Q: The target is the bacterial sulfur reduction protein DsrE: MAKKKILSVLSHTEYGNLEDSDIGLFASAFAPVAGSQVTILLAGDAVNYGVRGQEGTGIEIAGGKVQPGFLIETDIRSVQQANIPVYAFTEDLAERGIEASELVEGIETISRKEYGRFVDRFDTVWNW
The starting design is an 83-residue minibinder: SDEEDDKFIEEAVEEIAENKYPVSEESKEMLIRQFKKVLEELRKRMPEEFNEEFSRNLRKAMRKKREQRLKEISELEEAAAKQ

Predicted starting complex, target first:
Amino acid sequence: MAKKKILSVLSHTEYGNLEDSDIGLFASAFAPVAGSQVTILLAGDAVNYGVRGQEGTGIEIAGGKVQPGFLIETDIRSVQQANIPVYAFTEDLAERGIEASELVEGIETISRKEYGRFVDRFDTVWNW
Amino acid sequence: SDEEDDKFIEEAVEEIAENKYPVSEESKEMLIRQFKKVLEELRKRMPEEFNEEFSRNLRKAMRKKREQRLKEISELEEAAAKQ
């Protein structure tokens, strides 16, 4: 039985809201429980999710600050360990001054020029 | 059912926080809402895949993730309290 292939595209960031910042990563991480194959693509501002060592503005919880960037990086590494590939658009990284060497290890880059051919590999696209 | 899944999430977060990884009530409430939203998104996007077997396997996977996330947040809250 062929597995459903899902391209999960994250296009927005929510660093100031821990609750919402990780919904796309979480949903993508659980989809394989149904036997699907998932690939994650970081687009637009969400390419920031792939950067190592993020130190975003903290969110006040219980009288202290929590840094959602740390949790996001941890989730990126976690999905890679579960064999979910993570890609980022080359142009979107360049626009934001992010070099490939700044990314979590194993994140691959792809040009927006290749997107049409890339997306054809998948049965469905999830947008976040 | 959706209601049974939601209650499962709430109970598991409370149980883990009370026994292993204490976190603030605000963090518990946030995690409960986060996992409910994830479950909602999965139901919307994978309606044909949602059956009893999938629900059971998903609950098991979510329990592991909840424990990991509670540990992570507990450590962050402890570190923040020292500042």
Where do they meet?

A: The binder's second and third helices cover a mostly helical face of the target, with hydrophobic I23, F26, A27 and F30 in the middle. Acidic E19, D20, D22 and D75 lie to one side, and a strand carrying W126, N127 and W128 to the other. All structures and binding outcomes here are computed predictions, not measurements. Each design makes swaps in the template, meaning the best binder so far.

Q: Does F35L+M46R+A61S+R69E give stronger binding than the starting template?

A: No, predicted binding is far weaker, with no reliable placement on the target. In the template, F35 and A61 touch target F30, M46 lies against target A31 and W126, and R69 forms salt bridges with target D22 and D75. Glutamate may be repelled by those aspartates, though any of these swaps could contribute.

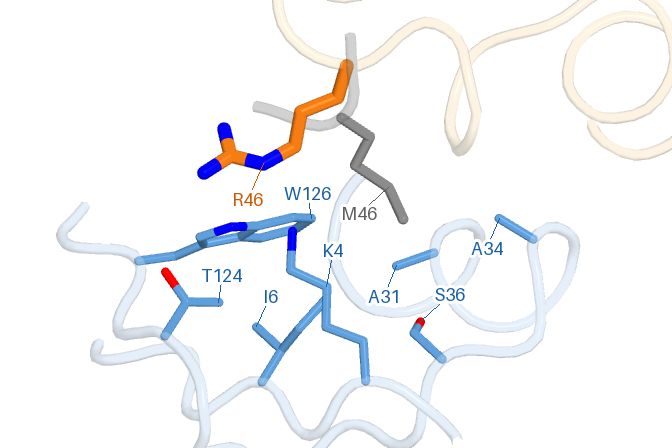
M46R, overlaid on the earlier pose near target A31, A34 and W126, with the old side chain gray, the new one orange and target residues blue. In every panel, a dashed line is a polar contact in that particular model; the text goes by what most predictions agree on, which may be fewer bonds.

Q: Is binding lost with Q34Y+M46F+E49Q+L58Y?

A: Yes, predicted binding declines sharply, and the binder finds no convincing position. The template's Q34 hydrogen-bonds to the backbone of target L18 and E19, while its E49 pairs with target K4. Glutamine cannot keep that charge pair, and the new rings may crowd the interface, but the effects cannot be separated.

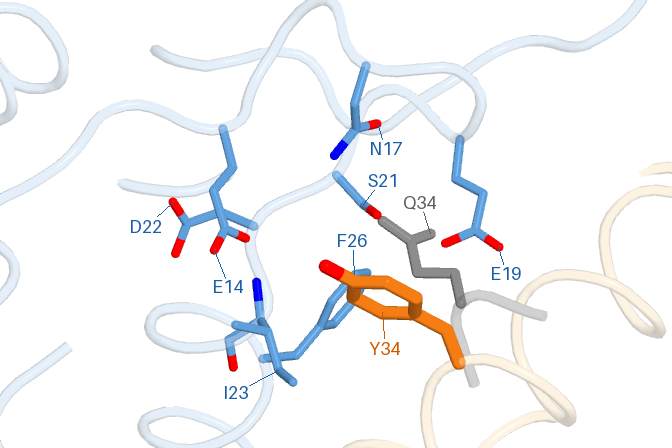
Q34Y beside target E19, D22, I23 and F26.

Q: Should I worry that R45N might wreck binding?

A: Yes, binding is predicted to worsen greatly, leaving no dependable pose. Binder R45, in helix 2, lies against target W126 and W128 and hydrogen-bonds to the backbone of N127. Asparagine is probably too short to do both jobs.

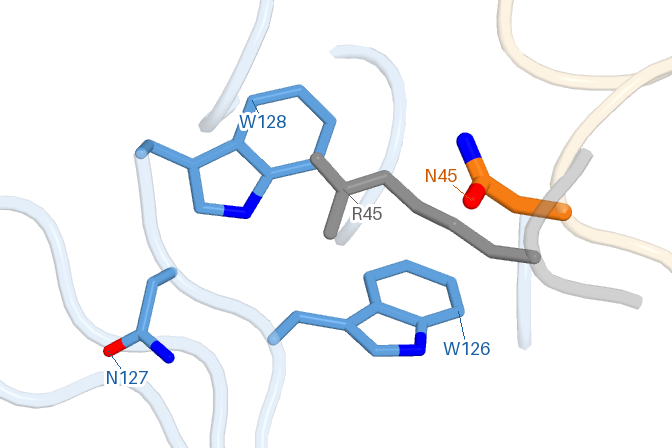
R45N, overlaid on the earlier pose beside target W126, N127 and W128.

Q: Evaluate R45Q: better binder, worse binder, or equivalent?

A: A far worse binder in the prediction, again without a trustworthy pose. Glutamine is longer than asparagine and can donate hydrogen bonds, but it lacks arginine's full reach and positive charge, both of which may suit the target's tryptophan rings.

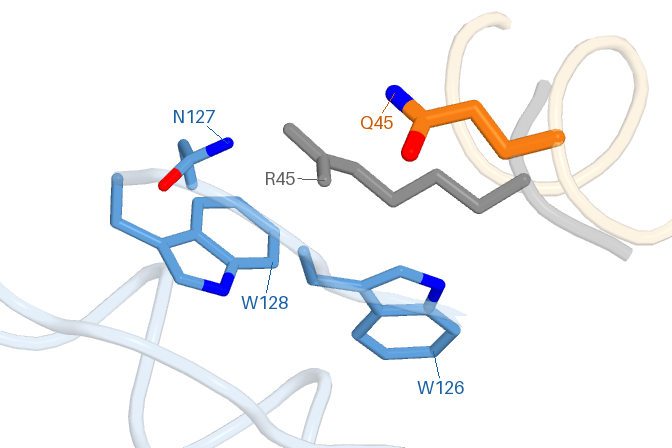
R45Q, overlaid on the earlier pose beside target W126, N127 and W128.

Q: Does R69V bind more strongly than the template?

A: No, modelled binding weakens. Binder R69, in helix 3, pairs with target D22 and D75 and touches F26 and L71, whereas valine makes no lasting contact. Farther along, binder L76 loses target L71 and binder A80 loses target G64, suggesting that the arginine helps hold this helix down.

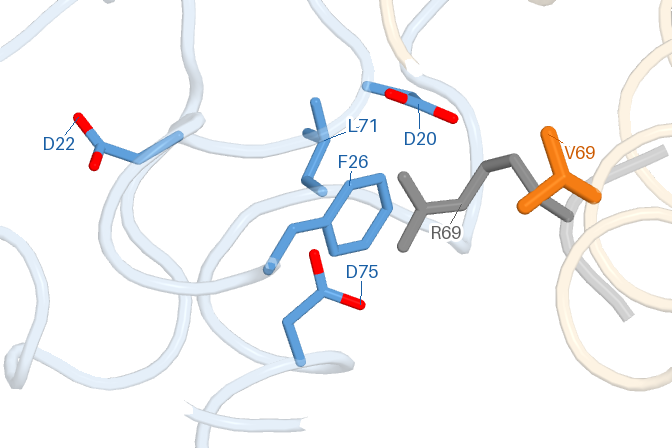
R69V near target D22, F26, L71 and D75.

Q: Is binding lost with A12S?

A: No, predicted binding improves, and this design becomes the template. Position 12 is in the binder's first helix, where neither alanine nor serine holds a contact with the target, so the interface does not explain the gain.

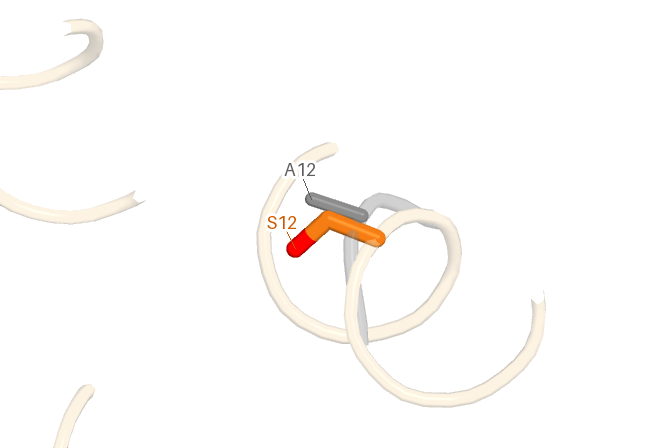
A12S, with no target residue close enough to draw.

Q: Should I worry about D6Y+E29K+R66I+Q68E?

A: No, it is expected to enhance binding, and these swaps join S12 in the new template. They are spread over the binder's three helices, and none engages the target steadily before or after. Altered charges or helix packing might favor the bound shape, but that is a guess, and no single swap can take the credit.

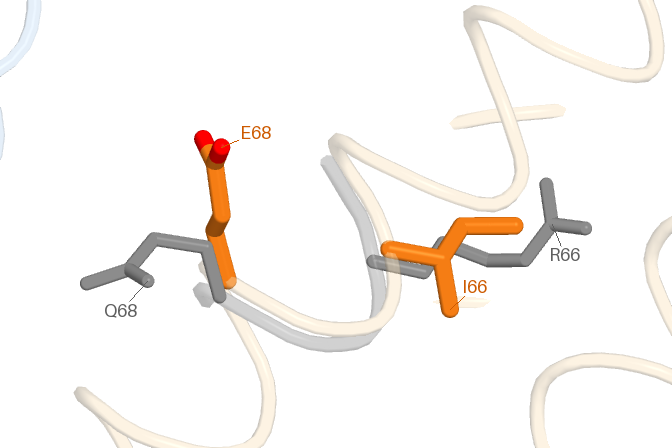
Q68E and R66I, with no target residue close enough to draw.

Q: Evaluate V38M+R45T+E49L+N57V: better, worse, or equivalent?

A: Far worse, by prediction, and the binder shifts. Its M38 reaches target W128 but gives up valine's contact with target F30. Binder T45 hydrogen-bonds to target K4 and W126, losing arginine's hold on N127 and W128. Binder L49 touches target V33 and A34 but cannot pair with K4, and binder V57 stays clear. The new contacts apparently do not make up for the old arrangement.

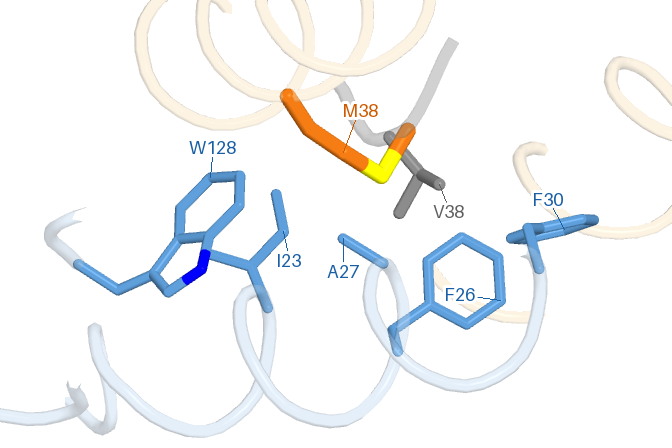
V38M among target I23, F26, A27, F30 and W128.

Q: Does R45V strengthen binding over the template?

A: No, computed binding weakens. Valine still touches target W126 and W128 but loses the hydrogen bond to N127. Binder Q34 also loses its bond to target E19, and binder V38 its contact with target A27. Hydrophobic contact seems to do only part of arginine's job.

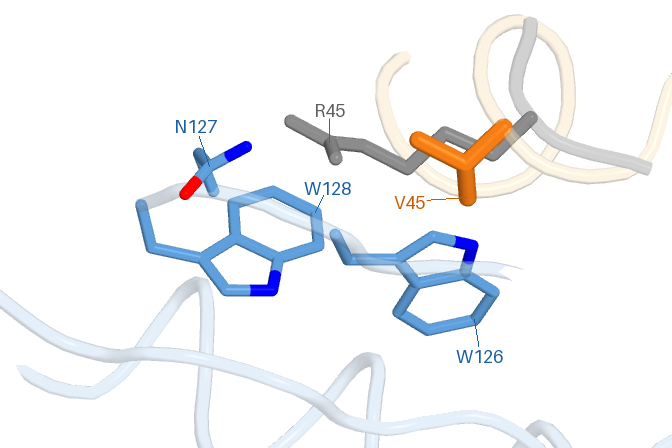
R45V beside target W126, N127 and W128.

Q: Is binding lost with V38K+M46F+F54Y+L76D?

A: Yes, predicted binding falls steeply, with no credible complex. The template's V38 nestles among target I23, F26, A27 and F30, and its L76 touches target V66, so charges land on hydrophobic surfaces. That is a plausible cause, though the added bulk at binder 46 and 54, both near target A34, may also matter.

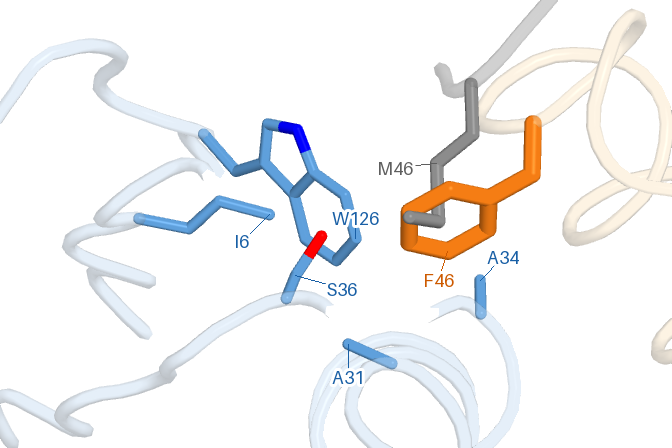
M46F near target A31, A34 and W126.

Q: Might E72Q wreck binding?

A: No, the prediction leaves binding about the same, and the template stays. Binder E72 only grazes target L71 and T74. Glutamine settles against L71, while binder K65 loses its salt bridge to target D75. This edge position seems not to need its charge.

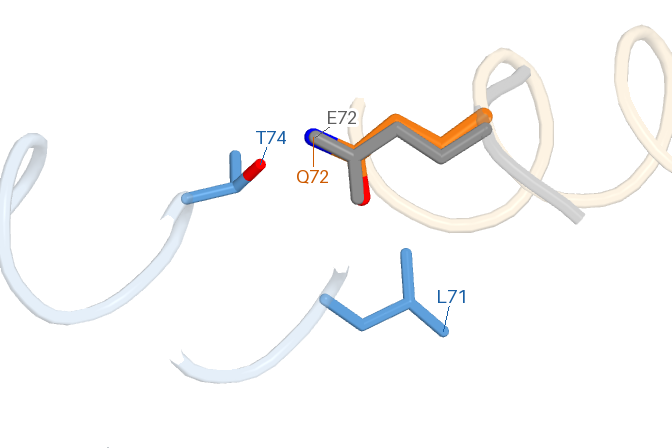
E72Q beside target L71 and T74.

Q: Evaluate K7E+S12A+L39N+K44E: better, worse, or equivalent?

A: About equivalent in the prediction, so it is not carried forward. None of these binder positions has a persistent target contact either way, although binder L42 picks up target A31. Alanine returns at position 12 without an evident net cost, so serine looks dispensable in this combination.

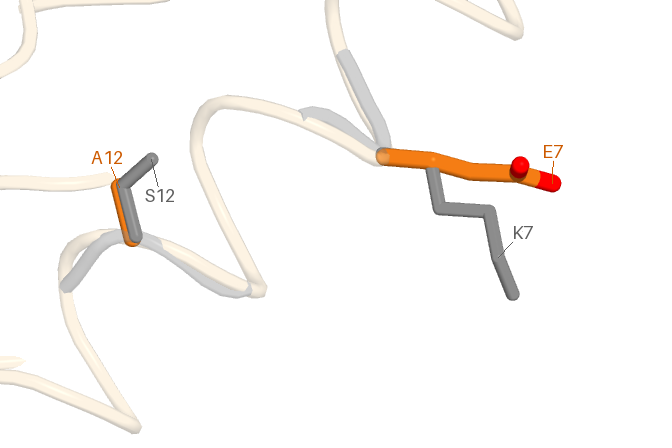
K7E and S12A, with no target residue close enough to draw.

Q: Does M30A+Q34F+M62L+K65M bind more strongly than the template?

A: No, modelled binding is much weaker. Binder A30 keeps target L18 but loses E19, and binder F34 spreads over target E19 and S21 through I23 without glutamine's backbone hydrogen bonds. Binder L62 and M65 still touch target F30, but lysine's bridge to D75 is gone. Binder K37 also loses its bridges to target E19 and D20, and binder R69 its bridge to D22. Nonpolar contact appears to be a poor trade for this polar network.

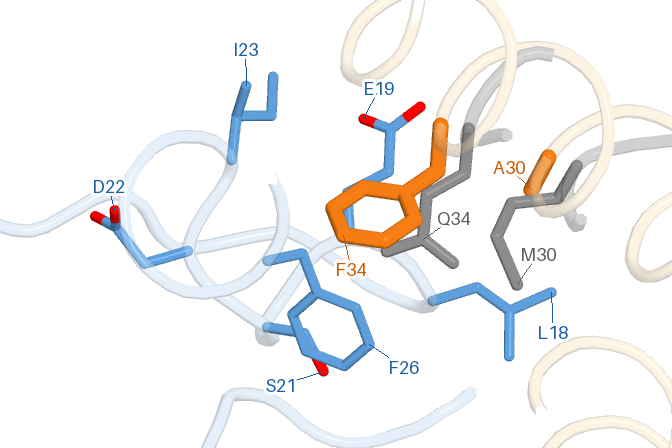
Q34F and M30A near target L18, E19, D22, I23 and F26.

Q: Is binding lost with R45E?

A: Yes, predicted binding drops heavily. Glutamate touches target W126 but loses W128 and the bond to N127, and distant binder A80 leaves target G64. A carboxylate cannot donate that hydrogen bond and probably suits the aromatic faces poorly.

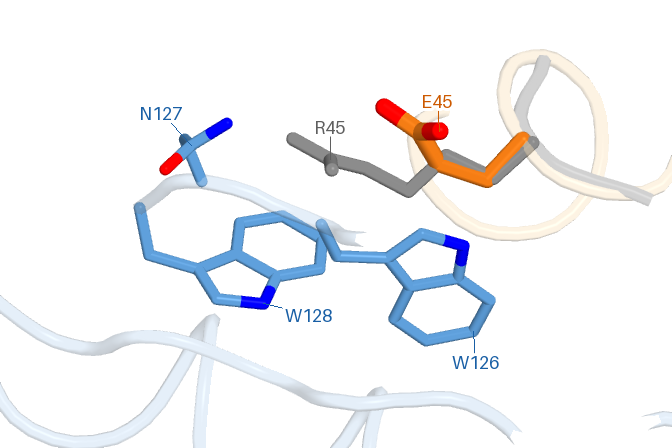
R45E beside target W126, N127 and W128.

Q: Should I worry about V38A+N57L+K65Q+L76H?

A: Yes, binding is predicted to worsen. The smaller binder A38 keeps target F26 and A27 but loses I23 and F30. Binder Q65 retains target F30 without F26 or the D75 bridge, binder H76 lets go of target V66, and binder position 57 still just brushes target V33. Bridges to target E19 and D22 vanish too, so the cost may be shared between thinner packing and lost charge pairs.

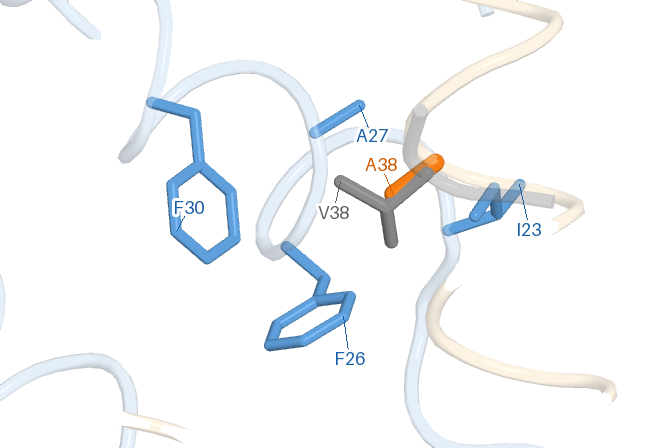
V38A facing target I23, F26, A27 and F30.

Q: Evaluate K7E alone: better, worse, or equivalent?

A: Roughly equivalent, as modelled, so the template stands. Neither side chain at this helix 1 position makes a steady contact with the target, which probably explains why reversing the charge matters little. Binder A80 loses target G64 without an apparent penalty.

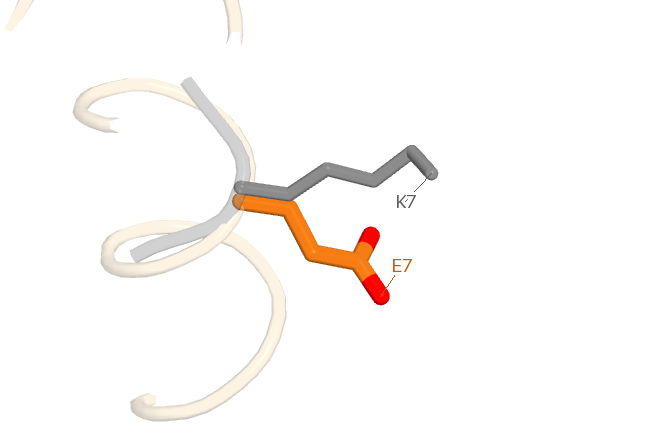
K7E, with no target residue close enough to draw.

Q: Does E41D+L42Y+F54Y+L58Y bring stronger binding?

A: No, predicted binding is far weaker, and no reliable pose emerges. The template's L42 and L58 meet target F30, its F54 covers target V33 and A34, and its E41 rests against target W128. Tyrosines may crowd this hydrophobic patch or bury unpaired hydroxyls, and aspartate shortens the reach to W128. No single culprit can be named.

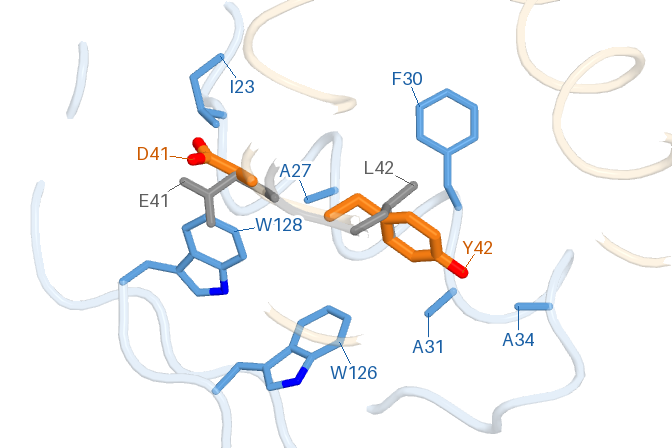
L42Y and E41D near target A27, F30, A31, W126 and W128.

Q: Is binding lost with K7E+Q34L+L39Y+N57D?

A: No, predicted binding is roughly preserved, and the template is unchanged. Binder L34 trades glutamine's backbone hydrogen bonds for contact with target D22 and I23, keeping F26, while binder K37 loses its bridge to target D20. Binder positions 7 and 39 remain off the interface, and 57 only skims target V33. Those hydrogen bonds therefore seem replaceable, at least alongside these swaps.

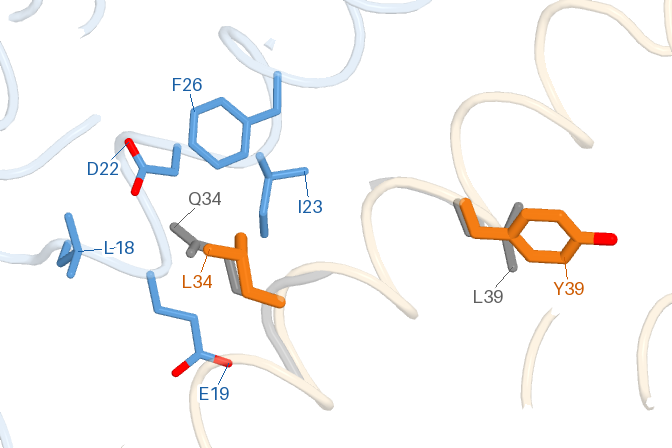
Q34L and L39Y, with target L18, E19, D22, I23 and F26.

Q: Should I worry that V38L+R45L+E49Y+R69Y might wreck binding?

A: Yes, binding is expected to be far worse, with no convincing placement. These swaps enlarge the side chain facing target F26 and F30 and remove the binder's charged partners for target K4, N127, D22 and D75. Losing the arginines is a likely contributor, given the single swaps at 45 and 69.

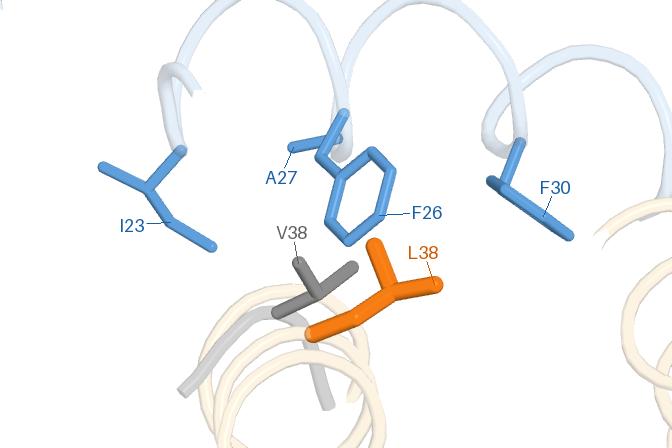
V38L facing target I23, F26, A27 and F30.

Q: Which design is best overall?

A: The one carrying D6Y+A12S+E29K+R66I+Q68E: SDEEDYKFIEESVEEIAENKYPVSEESKKMLIRQFKKVLEELRKRMPEEFNEEFSRNLRKAMRKKIEERLKEISELEEAAAKQ

Its predicted binding is far better than the starting design's, and its modelled interface is confident. Yet none of its swaps holds a steady target contact, and the interface is nearly unchanged, so the contacts leave the gain unexplained.

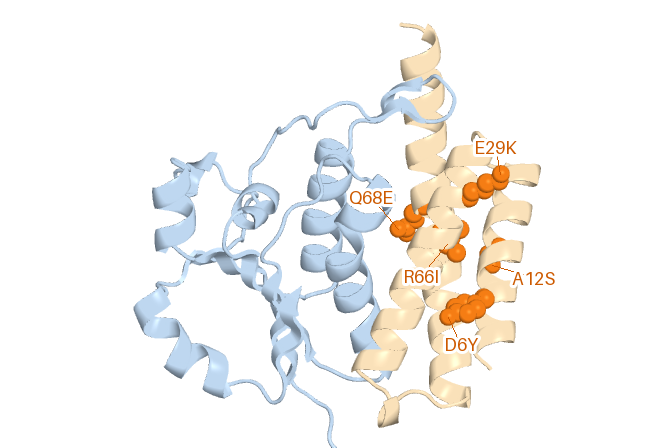
The final complex, with the target pale blue, the binder pale orange and side chains that differ from the start as orange spheres.

Q: What does this target want from a binder?

A: The predictions most clearly favor arginine at binder 45, lying against target W126 and W128 and bonding to the backbone of N127. Asparagine, glutamine, valine and glutamate all fare worse there. They also favor arginine at binder 69, facing target D22 and D75. Binder R33, K37 and K65 add positive charge along that acidic flank, and binder E49 pairs with target K4, though none is tested alone.

Over the target's central hydrophobic patch, the favored designs keep the binder's nonpolar F35, V38, L42, M46, F54, L58, A61 and M62. The evidence here comes from combined swaps, but it argues against adding charge or bulk, or shrinking V38. Binder positions 7 and 72 look tolerant, and 34 accepts leucine in one combination. The predictions favor preserving this snug center and its charged borders, avoiding trades of salt bridges for hydrophobic contact, and exploring positions away from the interface.